Client: The target is a bacterial SET domain-containing protein-lysine N-methyltransferase: MALIVKKSQLPNAGKGLYTSTPIKKGAQVIEYLGEIINWKEYEKRVLENKDGYLFFINNKICIDAFPTPQHKARYANDAAGLSRVKGLKNNCDYEIVGKKCFIVSRRDIEAGEEIFVNYTKEYWDCVRYNIKHGFNKK

The starting nanobody, numbered sequentially, is: QVQLQESGGGLVQAGGSLRLSCTTSGFTFGPTLVSWFRQAPGEEREFVGRIIPGYDDTRYADSVKGRFTISRDNAKNTFYLQMNSLKTEDTAVYYCAAAAGLNLRLYWGQGTQVTVSS

Co-folded model of the target and the binder:
């Protein structure tokens, strides 16, 4: 399964993740790889404003993809977030399996499509709240 | 819409106690993480403590361990920071922060002032 990082179809979203091959519904598209950190390190990175790619695993560890730009899963955007384009919809979800996080397709995805993953409504409510109150951290 | 509201700040004498509240609303499944931070004038913001509600798991900064306790009122989606044996160095603006879902980006409250007089 070949995945390509290039400019997203979403305005102001930077890079996006694309597939060069078809993907069947229910396939594990890619593992969300990054640095495995404990909660003390999470707190430090929050205070350094480096919390944009931090992912919950359990009460002992998180995944942080901020320091690992070579790993591609961090580039998957949410089509239902701040930047939206008519006709672009989320086609994947995150799934936690043990201590690993995967992007999993929710439908057949054609070659050339951008991978869009649901970050959840709660996540985007958080982002909008922080922008409204001046807590936006880039 | 998700909202965070801190309350309970004020003036207290050293050795005294104060309980801060963080009311959370608009979380479909409740927050994944609730954290308290504080910032004194001229200082960097620092971690105070956090709870991972799904695990009932708490963690505290060394400077407050044994004096501060985080708890939860399930009926009201309210999280508490109980601050005992307060010291003048605890004087700060205290912030509640919370994350929803798997992405750990924090919502931040507006903060509440705690002033500990000698």
């Amino acid at each position: 399964m070949a995945l390509i990082v290039k400019k997203s179809q979403l305005p102001n979203a930077g890079k996006g993740l694309y597939t060069s091959t078809p993907i069947k519904k229910g396939a594990q598209v890619i593992e969300y790889l990054g640095e495995i950190i404990n909660w003390k390190e999470y707190e430090k990175r929050v205070l350094e404003n480096k919390d944009g790619y931090l992912f919950f695993i359990n009460n002992k560890i998180c995944i942080d993809a901020f320091p690992t730009p070579q790993h591609k899963a961090r580039y998957a955007n949410d089509a239902a977030g701040l930047s939206r384009v008519k006709g672009l919809k989320n086609n994947c979800d995150y799934e936690i399996v043990g201590k690993k996080c995967f992007i999993v397709s929710r439908r057949d995805i054609e070659a050339g499509e951008e991978i869009f993953v649901n970050y959840t409504k709660e996540y985007w409510d958080c982002v909008r709240y922080n922008i409204k109150h001046g807590f936006n951290k880039k | 819409q998700v909202q965070l509201q801190e309350s309970g700040g004020g003036l207290v004498q050293a050795g005294g106690s104060l309980r801060l509240s963080c009311t959370t609303s608009g979380f479909t499944f409740g927050p994944t993480l609730v954290s308290w931070f504080r910032q004194a004038p001229g200082e960097e913001r620092e971690f105070v403590g956090r709870i991972i509600p799904g695990y009932d798991d708490t963690r505290y900064a060394d400077s407050v361990k044994g004096r501060f306790t985080i708890s939860r009122d399930n009926a009201k989606n309210t999280f508490y920071l109980q601050m005992n044996s307060l010291k003048t160095e605890d004087t700060a603006v205290y912030y509640c922060a919370a994350a929803a879902g798997l992405n750990l980006r924090l919502y931040w409250g507006q903060g509440t002032q705690v002033t500990v007089s000698s």

Consultant: All structures and binding outcomes here are computed rather than measured.

Client: Do F29H and L104W make this nanobody a better binder?

Consultant: No, a worse one, by prediction. In CDR3, Leu104 nestles among the target's Trp39, Tyr42, Leu54, Phe55, Phe56 and Cys62. Tryptophan loses much of that packing and a backbone hydrogen bond with Leu54, perhaps through bulk. CDR1's His29 only grazes target Glu122, but could share the blame.

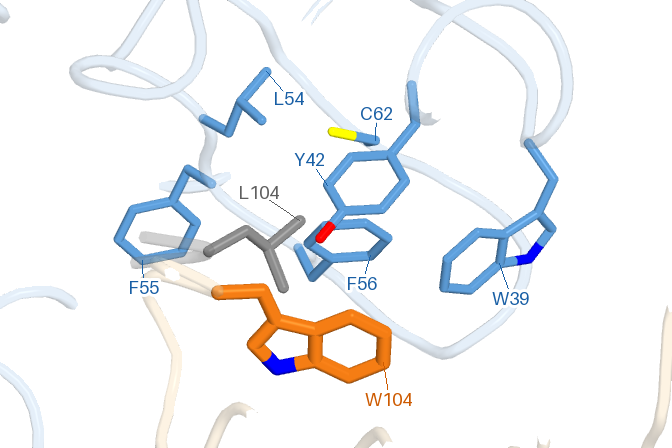
L104W beside target Trp39, Tyr42 and Phe56, with the old side chain gray, the new orange and target residues blue. These views use one predicted model apiece and draw its polar contacts as dashes; the discussion ignores those that don't recur across predictions.

Client: Could N103R give a tighter hold?

Consultant: Yes, a tighter predicted hold. The binder's Asn103 touches only target Tyr123. Arginine also reaches Phe55, Tyr94 and Tyr119, and hydrogen-bonds to Tyr94 and the Gly52 backbone. Its long stem and polar tip seem to suit this aromatic pocket. This candidate becomes the current lead.

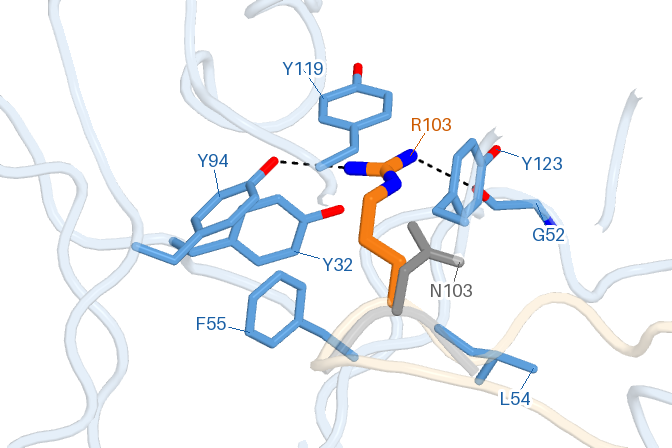
N103R among target Gly52, Tyr94 and Tyr123.

Client: Suppose T28R and A100P are introduced. What happens?

Consultant: Binding likely improves. In CDR1, Arg28 replaces threonine's hydrogen bonds to target Glu122 with packing and a salt bridge. CDR3's Pro100 touches that glutamate, as alanine does. Charge pairing or a stiffer loop could be responsible, and both substitutions carry forward.

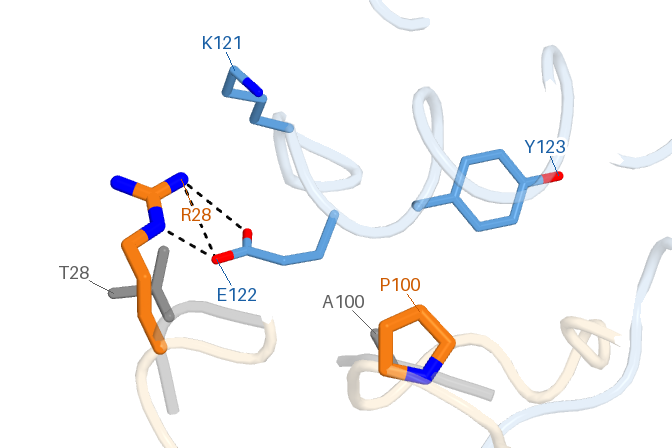
T28R and A100P near target Glu122.

Client: Briefly: R103Y and binding?

Consultant: It is predicted to impair it. Tyrosine keeps the aromatic contacts and the bond to target Tyr94, even adding Tyr32, but loses the Gly52 bond. The binder's Arg105 also stops bonding to target Tyr123. Extra packing apparently cannot compensate, so Arg103 stays.

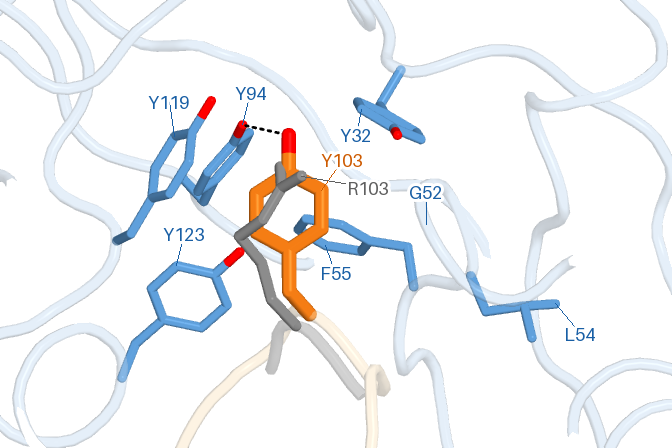
R103Y among target Tyr32, Gly52 and Tyr94.

Client: Should R28T and R103F go into affinity maturation?

Consultant: No; they seem to undermine modelled binding. The binder's Thr28 trades the salt bridge with target Glu122 for hydrogen bonds. Its Phe103 fits among the aromatic rings, but has no polar tip for target Gly52 or Tyr94.

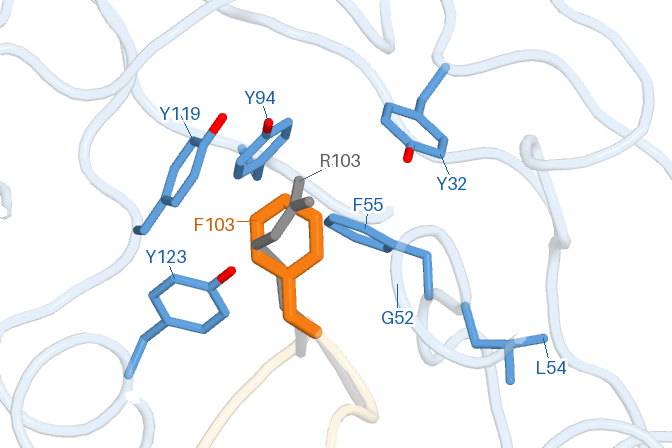
R103F among target Gly52, Phe55 and Tyr94.

Client: Is binding worse or better with R28T, L102R and R103F?

Consultant: Worse, as computed. The same salt bridge and pocket hydrogen bonds disappear. The binder's Arg102 adds a bond to target Phe56's backbone but gives up leucine's packing against that residue, while binder Arg105 loses contact with target Tyr123.

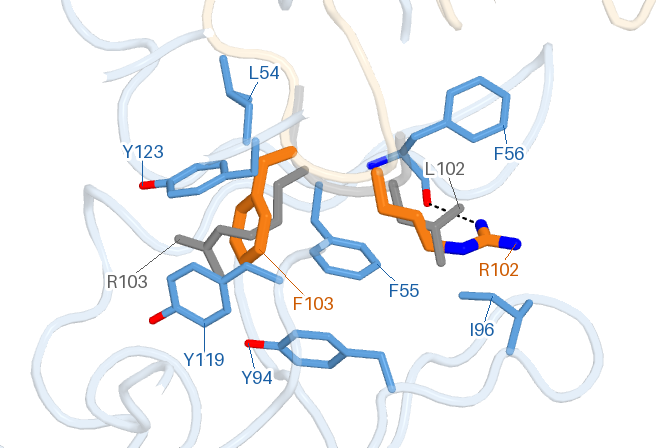
R103F and L102R near target Phe55, Phe56 and Ile96.

Client: Do F29G, L33I and L102S make a better binder?

Consultant: Yes, the predictions say so, though the contacts don't explain why. Binder position 29 makes no lasting contact either way, and Ile33 touches target Trp39 and Tyr42 just as leucine does. The binder's Ser102 keeps its backbone bond with target Phe56 but sheds packing there and on Ile96. Other contacts shift in both directions. All three join the current lead.

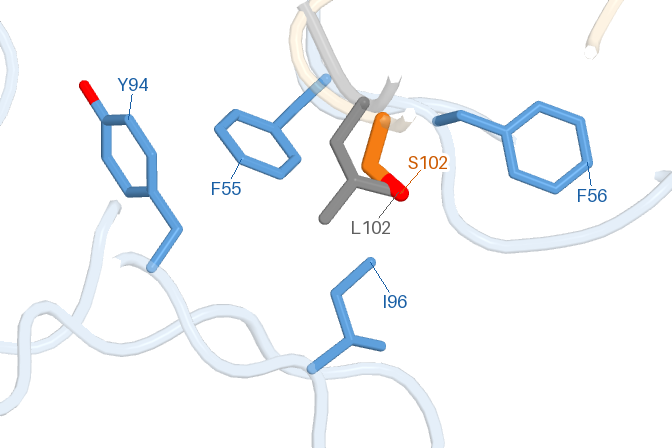
L102S beside target Phe55, Phe56 and Ile96.

Client: Could T32M and R103Y tighten the hold?

Consultant: No, the expected hold is far looser. The binder's Met32 rests against target Phe56, as threonine does, while its Tyr103 again forfeits the bond to target Gly52. These contacts don't account for so large a drop.

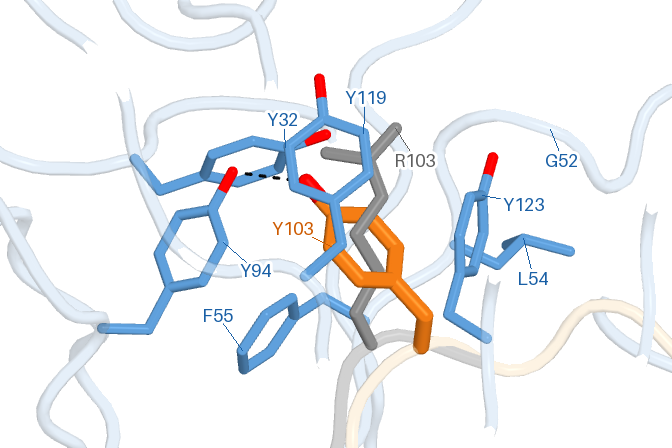
R103Y beside target Gly52, Tyr94 and Tyr119.

Client: Suppose Y55L and R103L go in. What then?

Consultant: Binding probably weakens greatly. CDR2's Tyr55 lies across target Phe56, Asn58 and Asn59, whereas the smaller leucine reaches only Asn59. The binder's Leu103 retains the aromatic contacts but neither of arginine's hydrogen bonds, so two patches suffer together.

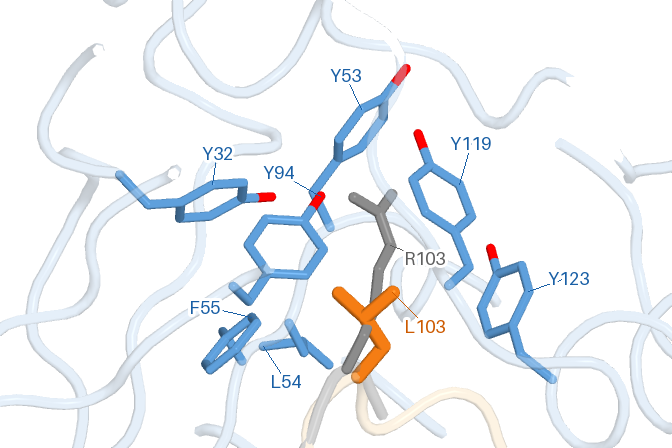
R103L among target Phe55, Tyr94 and Tyr123.

Client: Briefly: R28K and binding?

Consultant: Essentially no predicted effect. Lysine preserves the salt bridge with target Glu122 and adds packing, suggesting that either positive side chain serves. The current lead keeps Arg28.

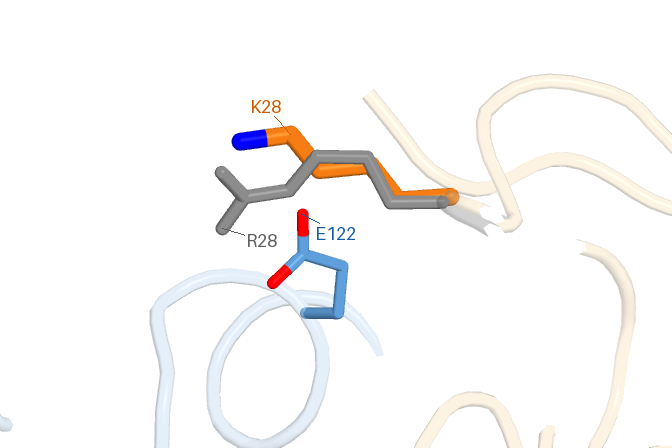
R28K beside target Glu122.

Client: Should R105T and L106F go into affinity maturation?

Consultant: No; they lower predicted binding. The binder's shorter Thr105 loses arginine's hydrogen bond to target Tyr123 and its contact with Val127. Its Phe106 keeps target Val46 and gains Tyr42, but neighbouring binder Leu104 loses that same tyrosine.

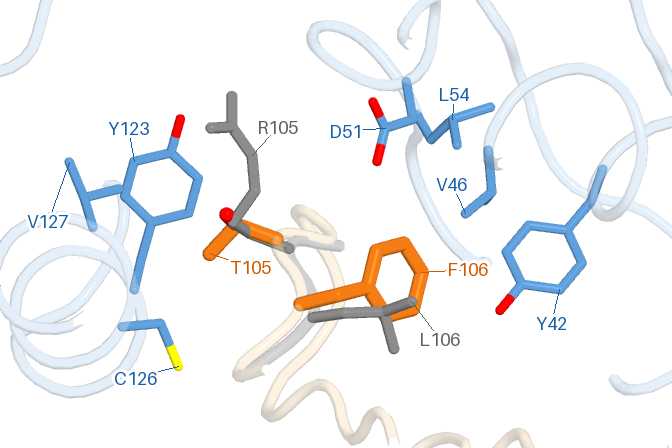
R105T and L106F near target Tyr42, Val46 and Tyr123.

Client: Is binding worse or better with R105K?

Consultant: Neither; it is computed to be about the same. Lysine still lies along target Tyr123, Cys126 and Val127. It exchanges the Tyr123 hydrogen bond for a salt bridge with target Asp51 and a bond to its backbone, plausibly an even trade. Arg105 stays.

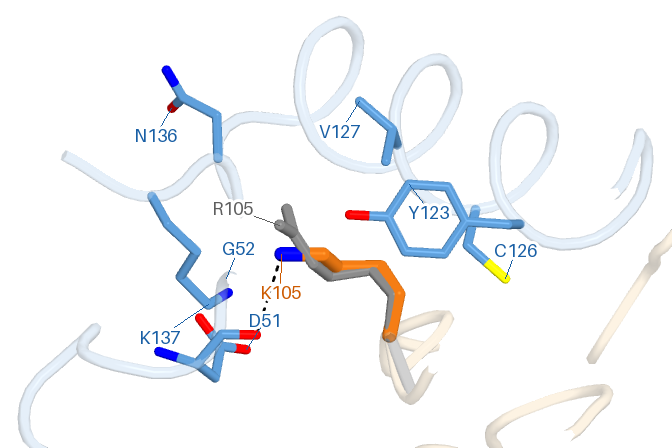
R105K near target Asp51, Tyr123 and Val127.

Client: Do R28N, I52L and Y55T make a better binder?

Consultant: No, a worse one is predicted. The binder's neutral Asn28 cannot form a salt bridge with target Glu122. In CDR2, Leu52 and Thr55 both lose target Phe56, and Thr55 merely brushes Asn59. The binder's Asp57 also lets go of that asparagine.

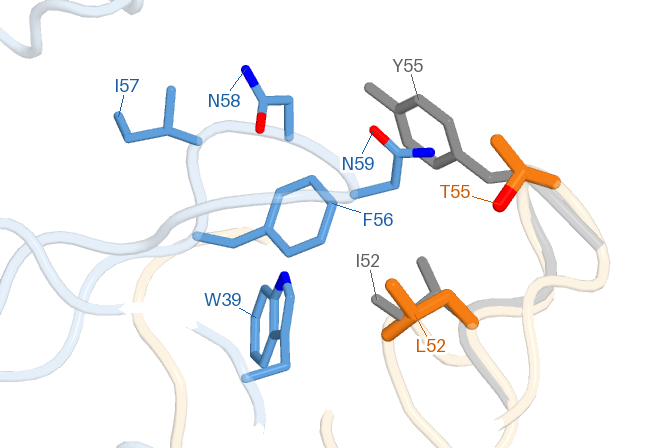
I52L and Y55T near target Trp39, Phe56 and Asn59.

Client: Could R28Y, R103W and L104Y give a tighter hold?

Consultant: No, a much looser modelled hold. The binder's Tyr28 loses the salt bridge, and its Trp103 bonds to target Tyr119's backbone instead of Gly52 and Tyr94. Its Tyr104 loses the backbone pairing with target Leu54, as tryptophan does, hinting that large rings fit poorly there.

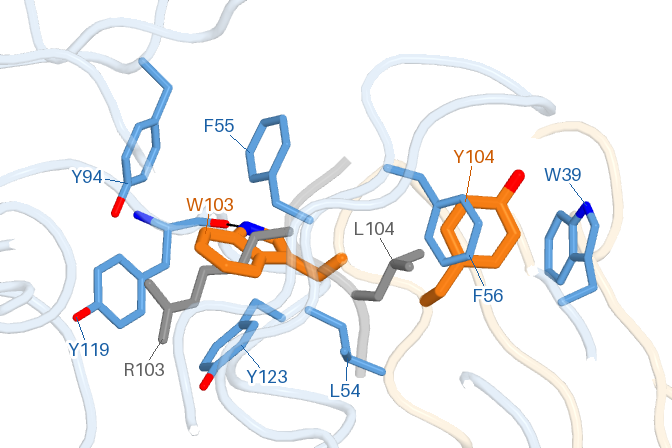
R103W and L104Y near target Leu54, Tyr94 and Tyr119.

Client: Suppose S102V and Y107E are introduced. What happens to binding?

Consultant: It probably weakens. The binder's Val102 keeps serine's contacts, and its Glu107 still touches target Cys126 and Tyr129. A charged group may suit that surface less than a ring does. Binder Gln110 also loses its hydrogen bond to Tyr129.

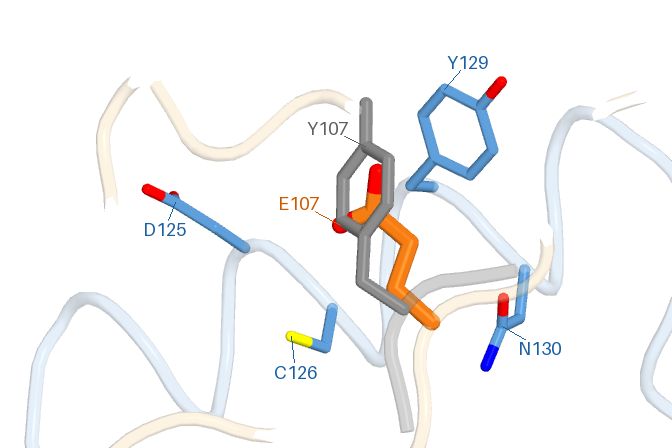
Y107E beside target Cys126 and Tyr129.

Client: Briefly: R59W plus R103L?

Consultant: They sharply impair predicted binding. CDR2's Arg59 touches target Lys40 and forms a salt bridge with Glu43, whereas tryptophan finds no stable partner. The binder's Leu103 again packs without hydrogen bonding.

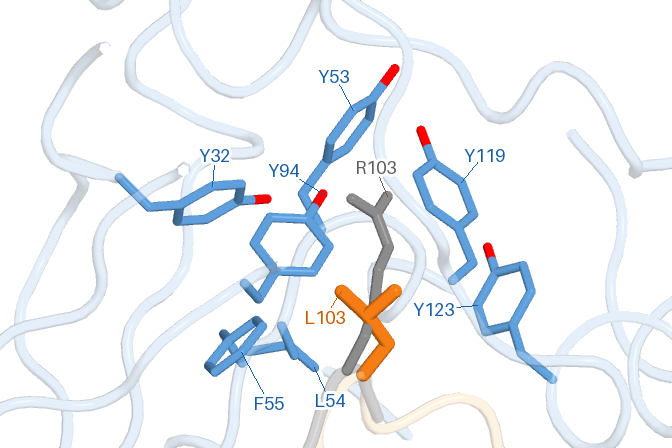
R103L beside target Tyr94, Tyr119 and Tyr123.

Client: Is binding worse or better with Y55F and S102P?

Consultant: Neither; the prediction hardly moves. The binder's Phe55 keeps tyrosine's contacts, so the hydroxyl looks dispensable. Its Pro102 retains the backbone bond with target Phe56 and reaches Ile96. The current lead stands.

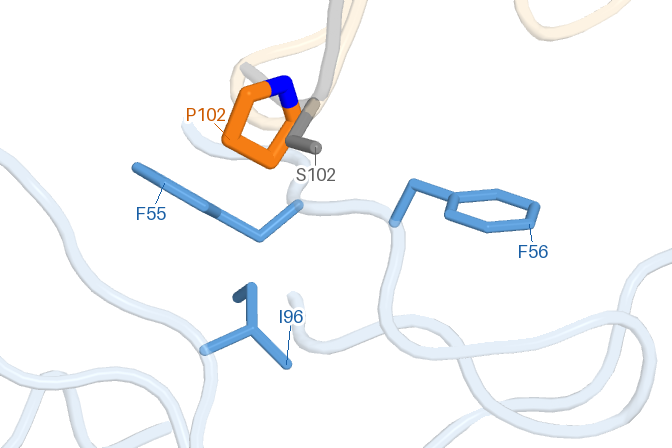
S102P beside target Phe55, Phe56 and Ile96.

Client: Which candidate is best overall?

Consultant: The one carrying T28R, F29G, L33I, A100P, L102S and N103R. It is predicted to bind far better than the starting nanobody, with a confidently modelled interface: QVQLQESGGGLVQAGGSLRLSCTTSGFRGGPTIVSWFRQAPGEEREFVGRIIPGYDDTRYADSVKGRFTISRDNAKNTFYLQMNSLKTEDTAVYYCAAAPGSRLRLYWGQGTQVTVSS

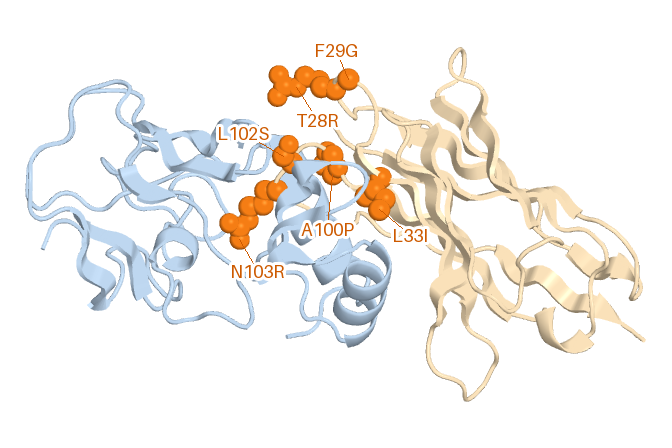
The final complex, with the target pale blue, the binder pale orange and the substituted side chains as orange spheres.

Client: What does this target want from a binder?

Consultant: In CDR3, the predictions favor Arg103, which combines aromatic packing with hydrogen bonds to target Gly52 and Tyr94. It is the only gain traced to a single substitution, and every candidate replacing it fares worse. They also favor leucine at binder position 104, arginine or lysine at 105, and keeping Leu106 and Tyr107. Position 102 bonds through its backbone and accommodates serine or proline.

Elsewhere, they favor positive side chains at binder positions 28 and 59, facing target Glu122 and Glu43, with Ile52 and an aromatic ring at 55 covering target Phe56. They discourage large rings at 104, smaller side chains at 55 or 105, glutamate at 107 and losing either salt bridge, though these warnings come from combined substitutions and are less certain.